Student: The target is a PqqD family peptide modification chaperone from Paenibacillus, or possibly one domain of it: MLLALVRAKKRGLLMTTYKLKDSVKMELNEGDLMIVDMETGFVGKGNKHAYQILSLLSEQKTVNDVVNVLKSQFHESQIERIEKSVPSVLEWAVERDLVLSHP

The starting minibinder is: MEEEFEDFEFKSDEEYKREAKAFYSAMSRKLRRRYLRIKEKLARAEGGVSEELEEEIDDFMEEAFRVLKRRFDKEESS

Backbone model:
């Protein structure tokens, strides 16, 4: 039962697609992410890698879609970090109402 | 030297609210009026943002990011 719940939750997260809201605008400032949501008034600061992740969401993408793009841009030693960071950033972006998510 | 992928550090709700207030306060009166009009248009947009409104947002953001950049440079000089 517990293992089945974990598997179901993991599968659901892999199928979910994410896309930046049209009201969200981003720019890099000397390697730092600047992000604004015109709809909600949210203003945020992040790092270069959060920018790279979120920039890929101009079109709908799953977690794996984003991870696969980033894997091609970093050394193999970074793959585990990317696989952990991508879901974390996407979850934060959903929590802050910066992206639309669709199961 | 290999690039290391860095984790993103999240802030509290209160910290984000302070940032939003500081951003708004740093704008000129003219820029604030444009911002409020865009927010009103976004609230009224049904089914999506028109191409015209997207252009209006982009034009506003050119000036707004200059304000943000100045603020970020002031806060973070390292």
């Amino acid at each position: 039962m517990l293992l089945a719940l974990v598997r179901a939750k993991k599968r659901g997260l892999l199928m979910t697609t994410y896309k930046l809201k049209d009201s969200v605008k981003m720019e890099l400032n000397e390697g730092d992410l600047m992000i604004v949501d015109m709809e909600t008034g949210f203003v945020g600061k992040g790092n270069k890698h959060a920018y790279q992740i979120l920039s890929l969401l101009s079109e709908q993408k799953t977690v794996n879609d984003v991870v696969n793009v980033l894997k091609s841009q970093f050394h193999e030693s970074q793959i585990e970090r990317i696989e952990k960071s991508v879901p974390s950033v996407l979850e934060w972006a959903v929590e802050r109402d910066l992206v639309l998510s669709h199961p | 030297m290999e690039e290391e992928f860095e984790d993103f550090e999240f802030k509290s709700d209160e910290e984000y609210k302070r940032e939003a207030k500081a951003f708004y306060s740093a704008m000129s009166r003219k820029l604030r009026r444009r911002y409020l009009r865009i927010k009103e248009k976004l609230a009224r947009a049904e089914g999506g943002v028109s191409e015209e409104l997207e252009e209006e947002i982009d034009d506003f953001m050119e000036e707004a990011f200059r304000v943000l950049k100045r603020r970020f440079d002031k806060e973070e000089s390292s």

Tutor: All structures and binding changes here are computer predictions, not laboratory measurements.

Student: What happens if the binder's Glu4 goes to His and Phe23 to Leu?

Tutor: The variant underperforms in silico. His4 trades a salt bridge with the target's Arg81 for a hydrogen bond to Gln78. In the first helix, Leu23 keeps the target's Val43 but no longer reaches Val36. Either change could be responsible, and the start remains the running best.

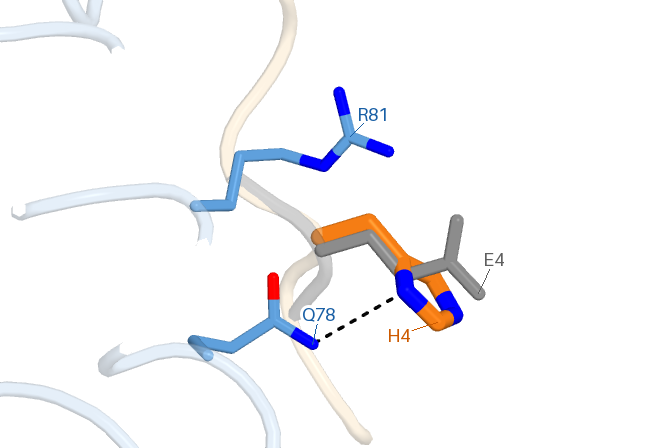
Glu4 to His beside the target's Gln78 and Arg81, with the old side chain gray, the new one orange and target residues blue. Only one of the repeated predictions is pictured each time, with dashes for its possible hydrogen bonds; only those that persist from model to model count as bonds in the text.

Student: What about Lys39 to Arg with Val49 to Leu?

Tutor: That is predicted to strengthen binding, and it becomes the running best. Lys39, in the second helix, only grazed the target's Met38 and Glu39. Arginine, with more hydrogen bond donors, engages their backbone and rests against Met38. Leu49 makes less contact with the target's Asp22 than valine did, so Arg39 is the likelier contributor.

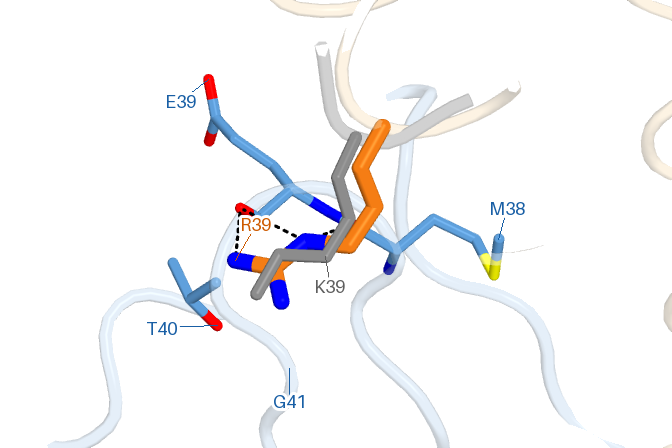
Lys39 to Arg near the target's Met38, Glu39 and Thr40.

Student: And Glu6 to Arg, Phe60 to Leu and Phe65 to Tyr?

Tutor: They underperform badly in silico, leaving no reliable model of the complex. Glu6 lay against the target's His49, while the third helix's Phe60 covered Met38 and Phe65 covered Lys25 through Glu27 and Met34. Which disruption matters is unclear.

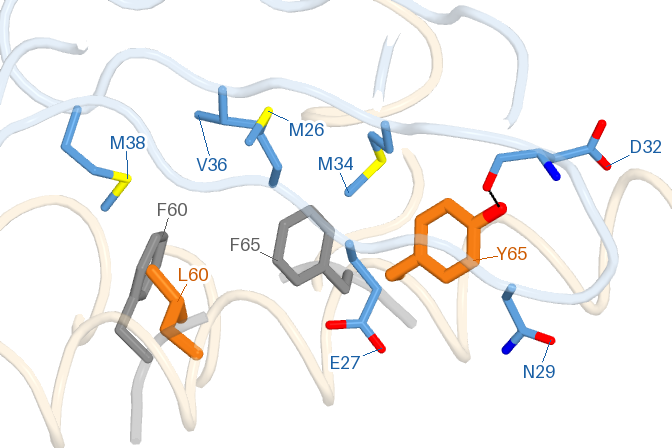
Phe65 to Tyr and Phe60 to Leu, with the target's Met26, Glu27, Met34 and Met38.

Student: Asp13 to Ser, alone?

Tutor: It is predicted to weaken binding sharply. Asp13 forms a salt bridge with the target's Arg96, whereas serine offers only a hydrogen bond. The charge pairing seems valuable, despite the target's Glu95 nearby.

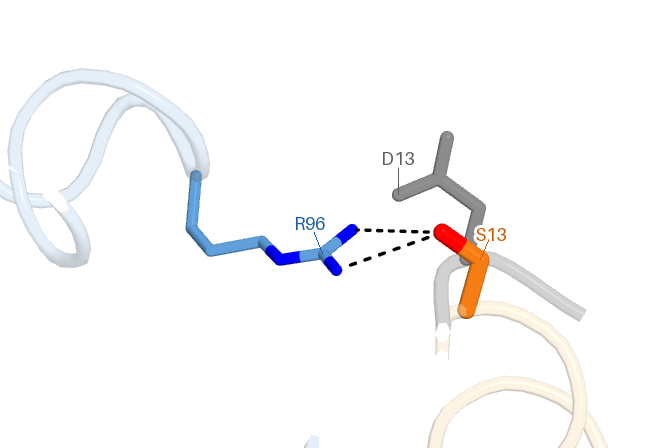
Asp13 to Ser beside the target's Arg96.

Student: How do Glu4 to Asp and Leu49 to Arg fare?

Tutor: Predicted binding is about the same, so neither is kept. Asp4 adds a hydrogen bond to the target's Gln78, which Glu4 already touched. Arg49 bonds to the backbone of the target's Asp22 but brings positive charge near Lys25, perhaps offsetting the gain.

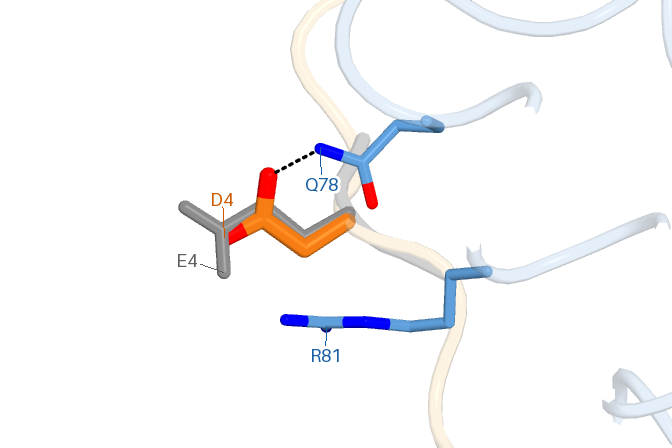
Glu4 to Asp with the target's Gln78 and Arg81.

Student: Phe5 to Trp with Lys69 to Met?

Tutor: The variant holds level in silico and is set aside. Trp5 occupies the same largely hydrophobic pocket as Phe5, lined by the target's His49, Ile53, Leu70, Phe74 and Ile82, and adds a hydrogen bond to Ser85. Met69 meets the target's Asn29 and Met34 as lysine did. The pocket apparently accepts either ring.

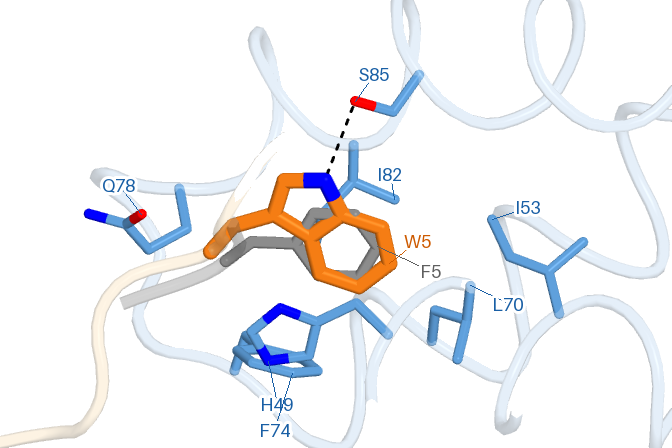
Phe5 to Trp among the target's His49, Ile53, Leu70, Phe74 and Ile82.

Student: Suppose Phe5 becomes Asn and Tyr16 becomes Thr.

Tutor: That is predicted to weaken binding severely, with no dependable docked structure. Small, polar asparagine is poorly suited to Phe5's pocket. Threonine is probably too short to replace Tyr16, which spans the target's Phe42, Gly44, Trp92 and Arg96 and hydrogen bonds to Trp92. Both rings go together, so I cannot divide the blame.

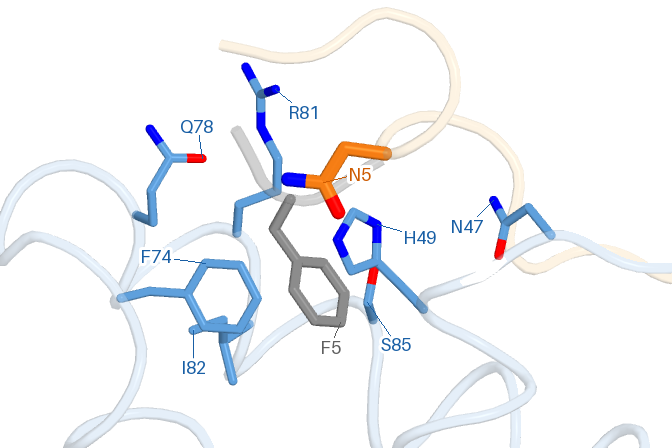
Phe5 to Asn, laid onto the earlier design's pose, with the target's His49, Phe74, Ile82 and Ser85.

Student: What does Phe23 to Trp do?

Tutor: It outperforms in silico and becomes the running best. Phe23 was reaching only the target's Val43, whereas the larger indole also covers Val36. Fuller burial of these strand valines is a plausible reason, and would fit the earlier result with leucine.

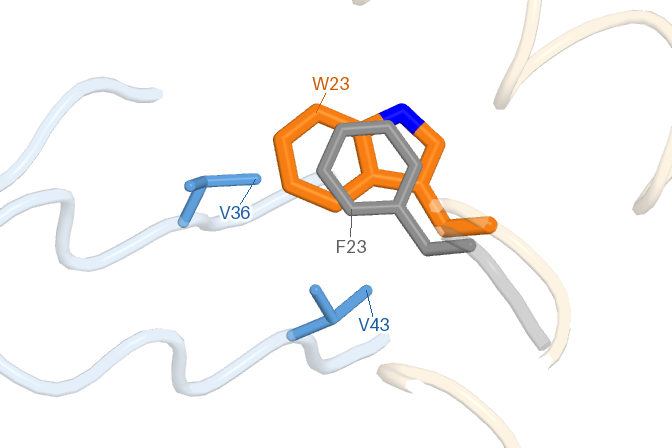
Phe23 to Trp with the target's Val36 and Val43.

Student: Glu6 to Thr, Tyr16 to Ser and Lys69 to Leu?

Tutor: Together they are predicted to weaken binding. Thr6 keeps a backbone hydrogen bond to the target's His49 and adds one to Asn47, though it no longer nestles against His49. Leu69 preserves lysine's contacts. Ser16 retains only the target's Phe42, making it the main suspect.

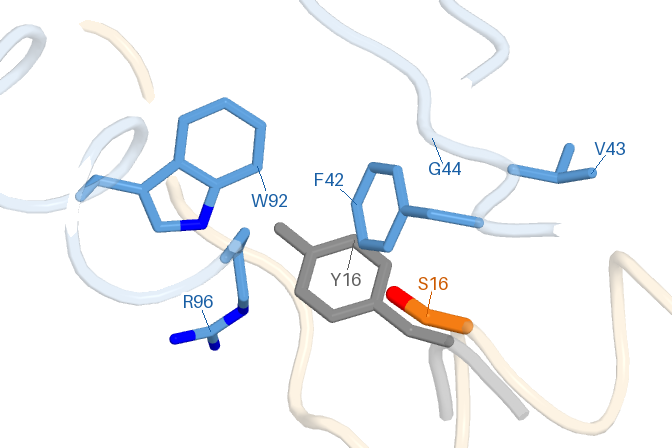
Tyr16 to Ser with the target's Phe42, Gly44, Trp92 and Arg96.

Student: What if Phe10 becomes Tyr and Tyr16 becomes Phe?

Tutor: This variant underperforms in silico. Without the hydroxyl, Phe16 loses its hydrogen bond and contact with the target's Trp92. Tyr10 stays against Trp92 but leaves Ser88. The hydroxyl at 16 may matter, although the pair does not isolate it.

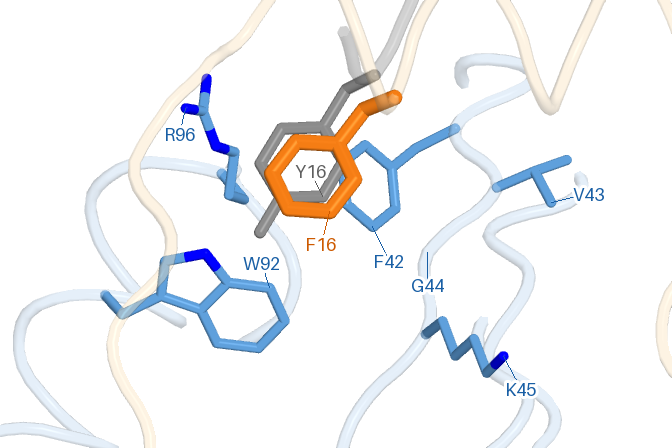
Tyr16 to Phe near the target's Phe42, Trp92 and Arg96.

Student: Glu4 to Arg, Phe10 to Leu and Phe72 to Trp?

Tutor: These are predicted to strengthen binding, and all are carried into the running best. Arg4 replaces a salt bridge to the target's Arg81 with a like-charged contact, and Leu10 keeps Trp92 but loses Ser88. Trp72 covers the target's Met34 and Lys45, as phenylalanine did. The binder's Glu6 and Asp7 gain hydrogen bonds to the target's Asn47 and Ser85, respectively, which may help, but no single mutation can take the credit.

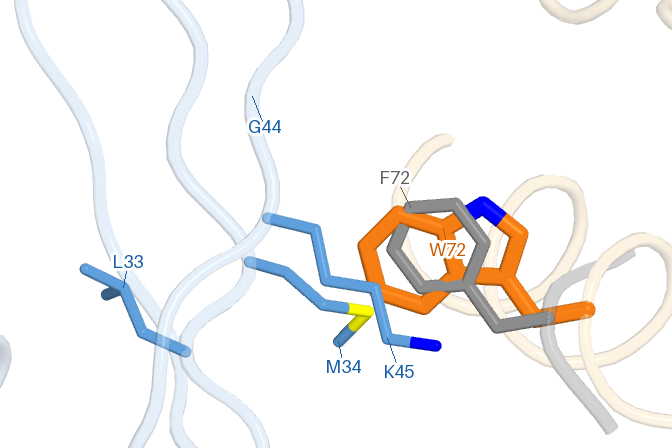
Phe72 to Trp beside the target's Met34 and Lys45.

Student: And Ser12 to Tyr?

Tutor: It underperforms in silico. Ser12 just brushes the target's Arg96, and tyrosine just brushes Lys45. The binder's loop gains backbone hydrogen bonds at Glu9 and Lys11, while Glu3 loses its bond to the target's His49 and Glu6 its bond to Asn47. The bulky ring may shift the loop unfavorably.

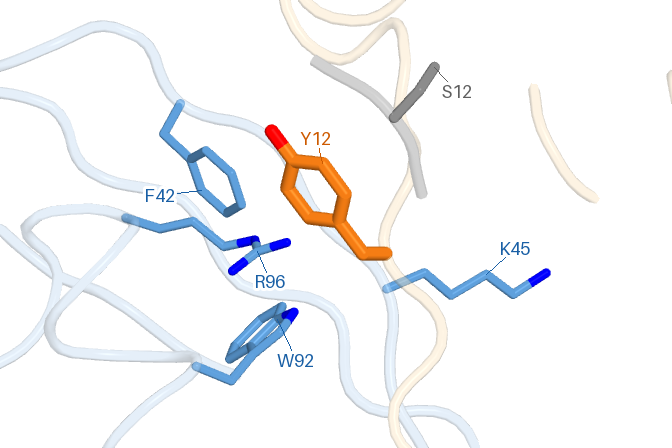
Ser12 to Tyr, with the old binder laid onto the new pose, near the target's Lys45 and Arg96.

Student: Glu9 to Gly, Tyr16 to Glu and Glu19 to Ala?

Tutor: They are predicted to weaken binding greatly. Glu16 forms a salt bridge with the target's Arg96 but gives up Gly44 and Trp92. Gly9 remains peripheral, though it may loosen the loop, and Ala19 still meets the target's Val43. Charge seems a poor substitute for the ring.

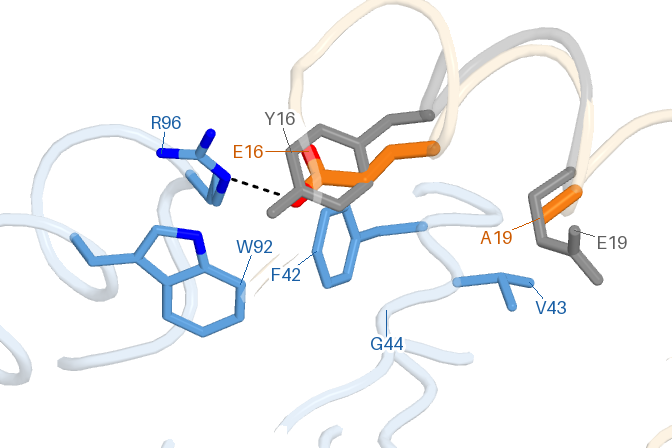
Tyr16 to Glu and Glu19 to Ala, with the target's Phe42, Val43, Trp92 and Arg96.

Student: How about Phe8 to Leu with Lys69 to Arg?

Tutor: Predicted binding hardly moves, and the running best stands. Leu8 keeps the target's Ala50 and Trp92, exchanging Gly46 and Asn47 for Val89. Arg69 gains a salt bridge with the target's Glu27, while the binder's Glu3 switches from Lys48 to Arg81. Gains and losses may cancel.

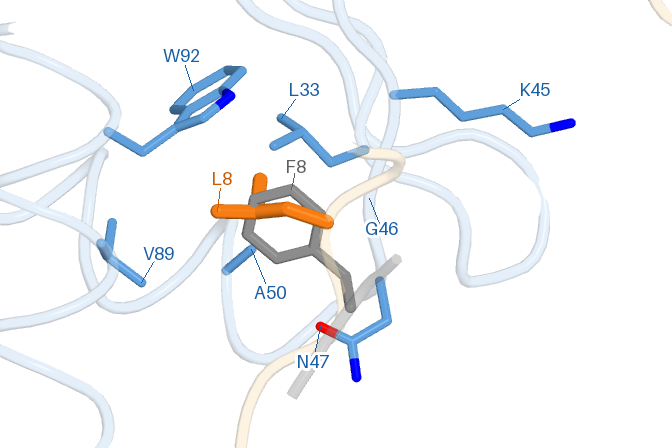
Phe8 to Leu among the target's Gly46, Asn47, Ala50, Val89 and Trp92.

Student: Tyr16 to Glu with Trp72 to Leu?

Tutor: The pair underperforms by a wide margin in silico. Glu16 bonds to the target's Trp92 and Arg96, yet retains close packing only with Phe42. Leu72 keeps tryptophan's partners. Polar bonds apparently cannot replace tyrosine's broad surface, though the smaller residue at 72 may also cost something.

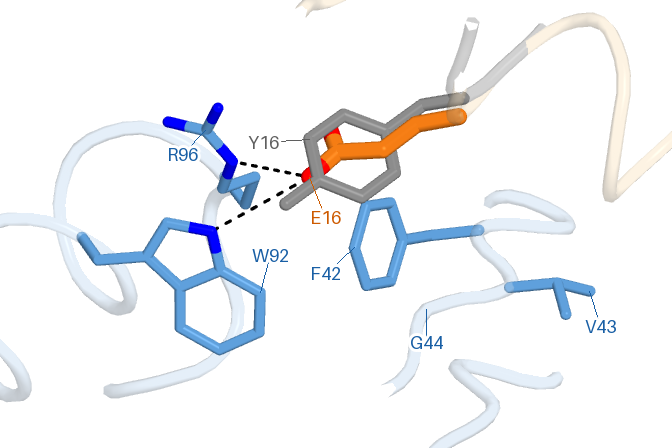
Tyr16 to Glu with the target's Phe42, Gly44, Trp92 and Arg96.

Student: What about Lys11 to Ser?

Tutor: It is predicted to weaken binding substantially. Lysine only skims the target's Arg96 and serine only skims Lys45, so direct contacts don't explain it. The binder's Glu3, Glu6 and Asp7 lose hydrogen bonds, suggesting an indirect effect on the loop.

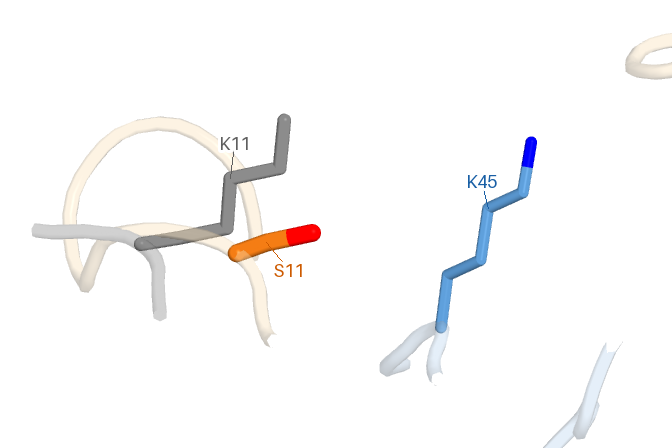
Lys11 to Ser near the target's Lys45.

Student: Which design comes out best overall?

Tutor: The one with Arg4, Leu10, Trp23, Arg39, Leu49 and Trp72, which far outperforms the start in silico and has a confidently modelled interface: MEERFEDFELKSDEEYKREAKAWYSAMSRKLRRRYLRIREKLARAEGGLSEELEEEIDDFMEEAFRVLKRRWDKEESS

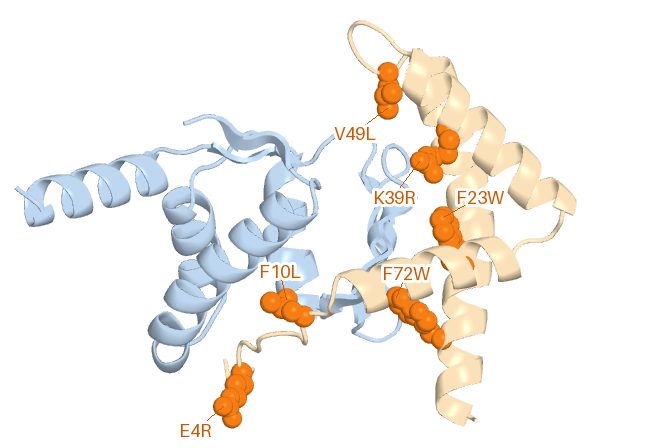
The final complex, with the target pale blue, the binder pale orange and side chains that differ from the start as orange spheres.

Student: So what does this target want from a binder?

Tutor: The predictions favor large rings on its nonpolar patches: Phe or Trp at binder position 5 in the pocket around the target's Ile53 and Phe74, Tyr16 across Phe42 and Trp92, and Trp23 over Val36 and Val43. They also favor Asp13 opposite the target's Arg96 and, less certainly, Arg39 against the backbone of Met38 and Glu39.

The best design keeps hydrophobic binder residues at 8 and 10 against the target's Trp92, and at 60, 61, 65, 68 and 72 around Met34, Val36 and Met38. Binder positions 4, 49 and 69 look more flexible.

The predictions argue against bulk at 12, serine at 11 or 13, and replacing Tyr16. Every variant without that tyrosine falls behind, although each also carries other mutations.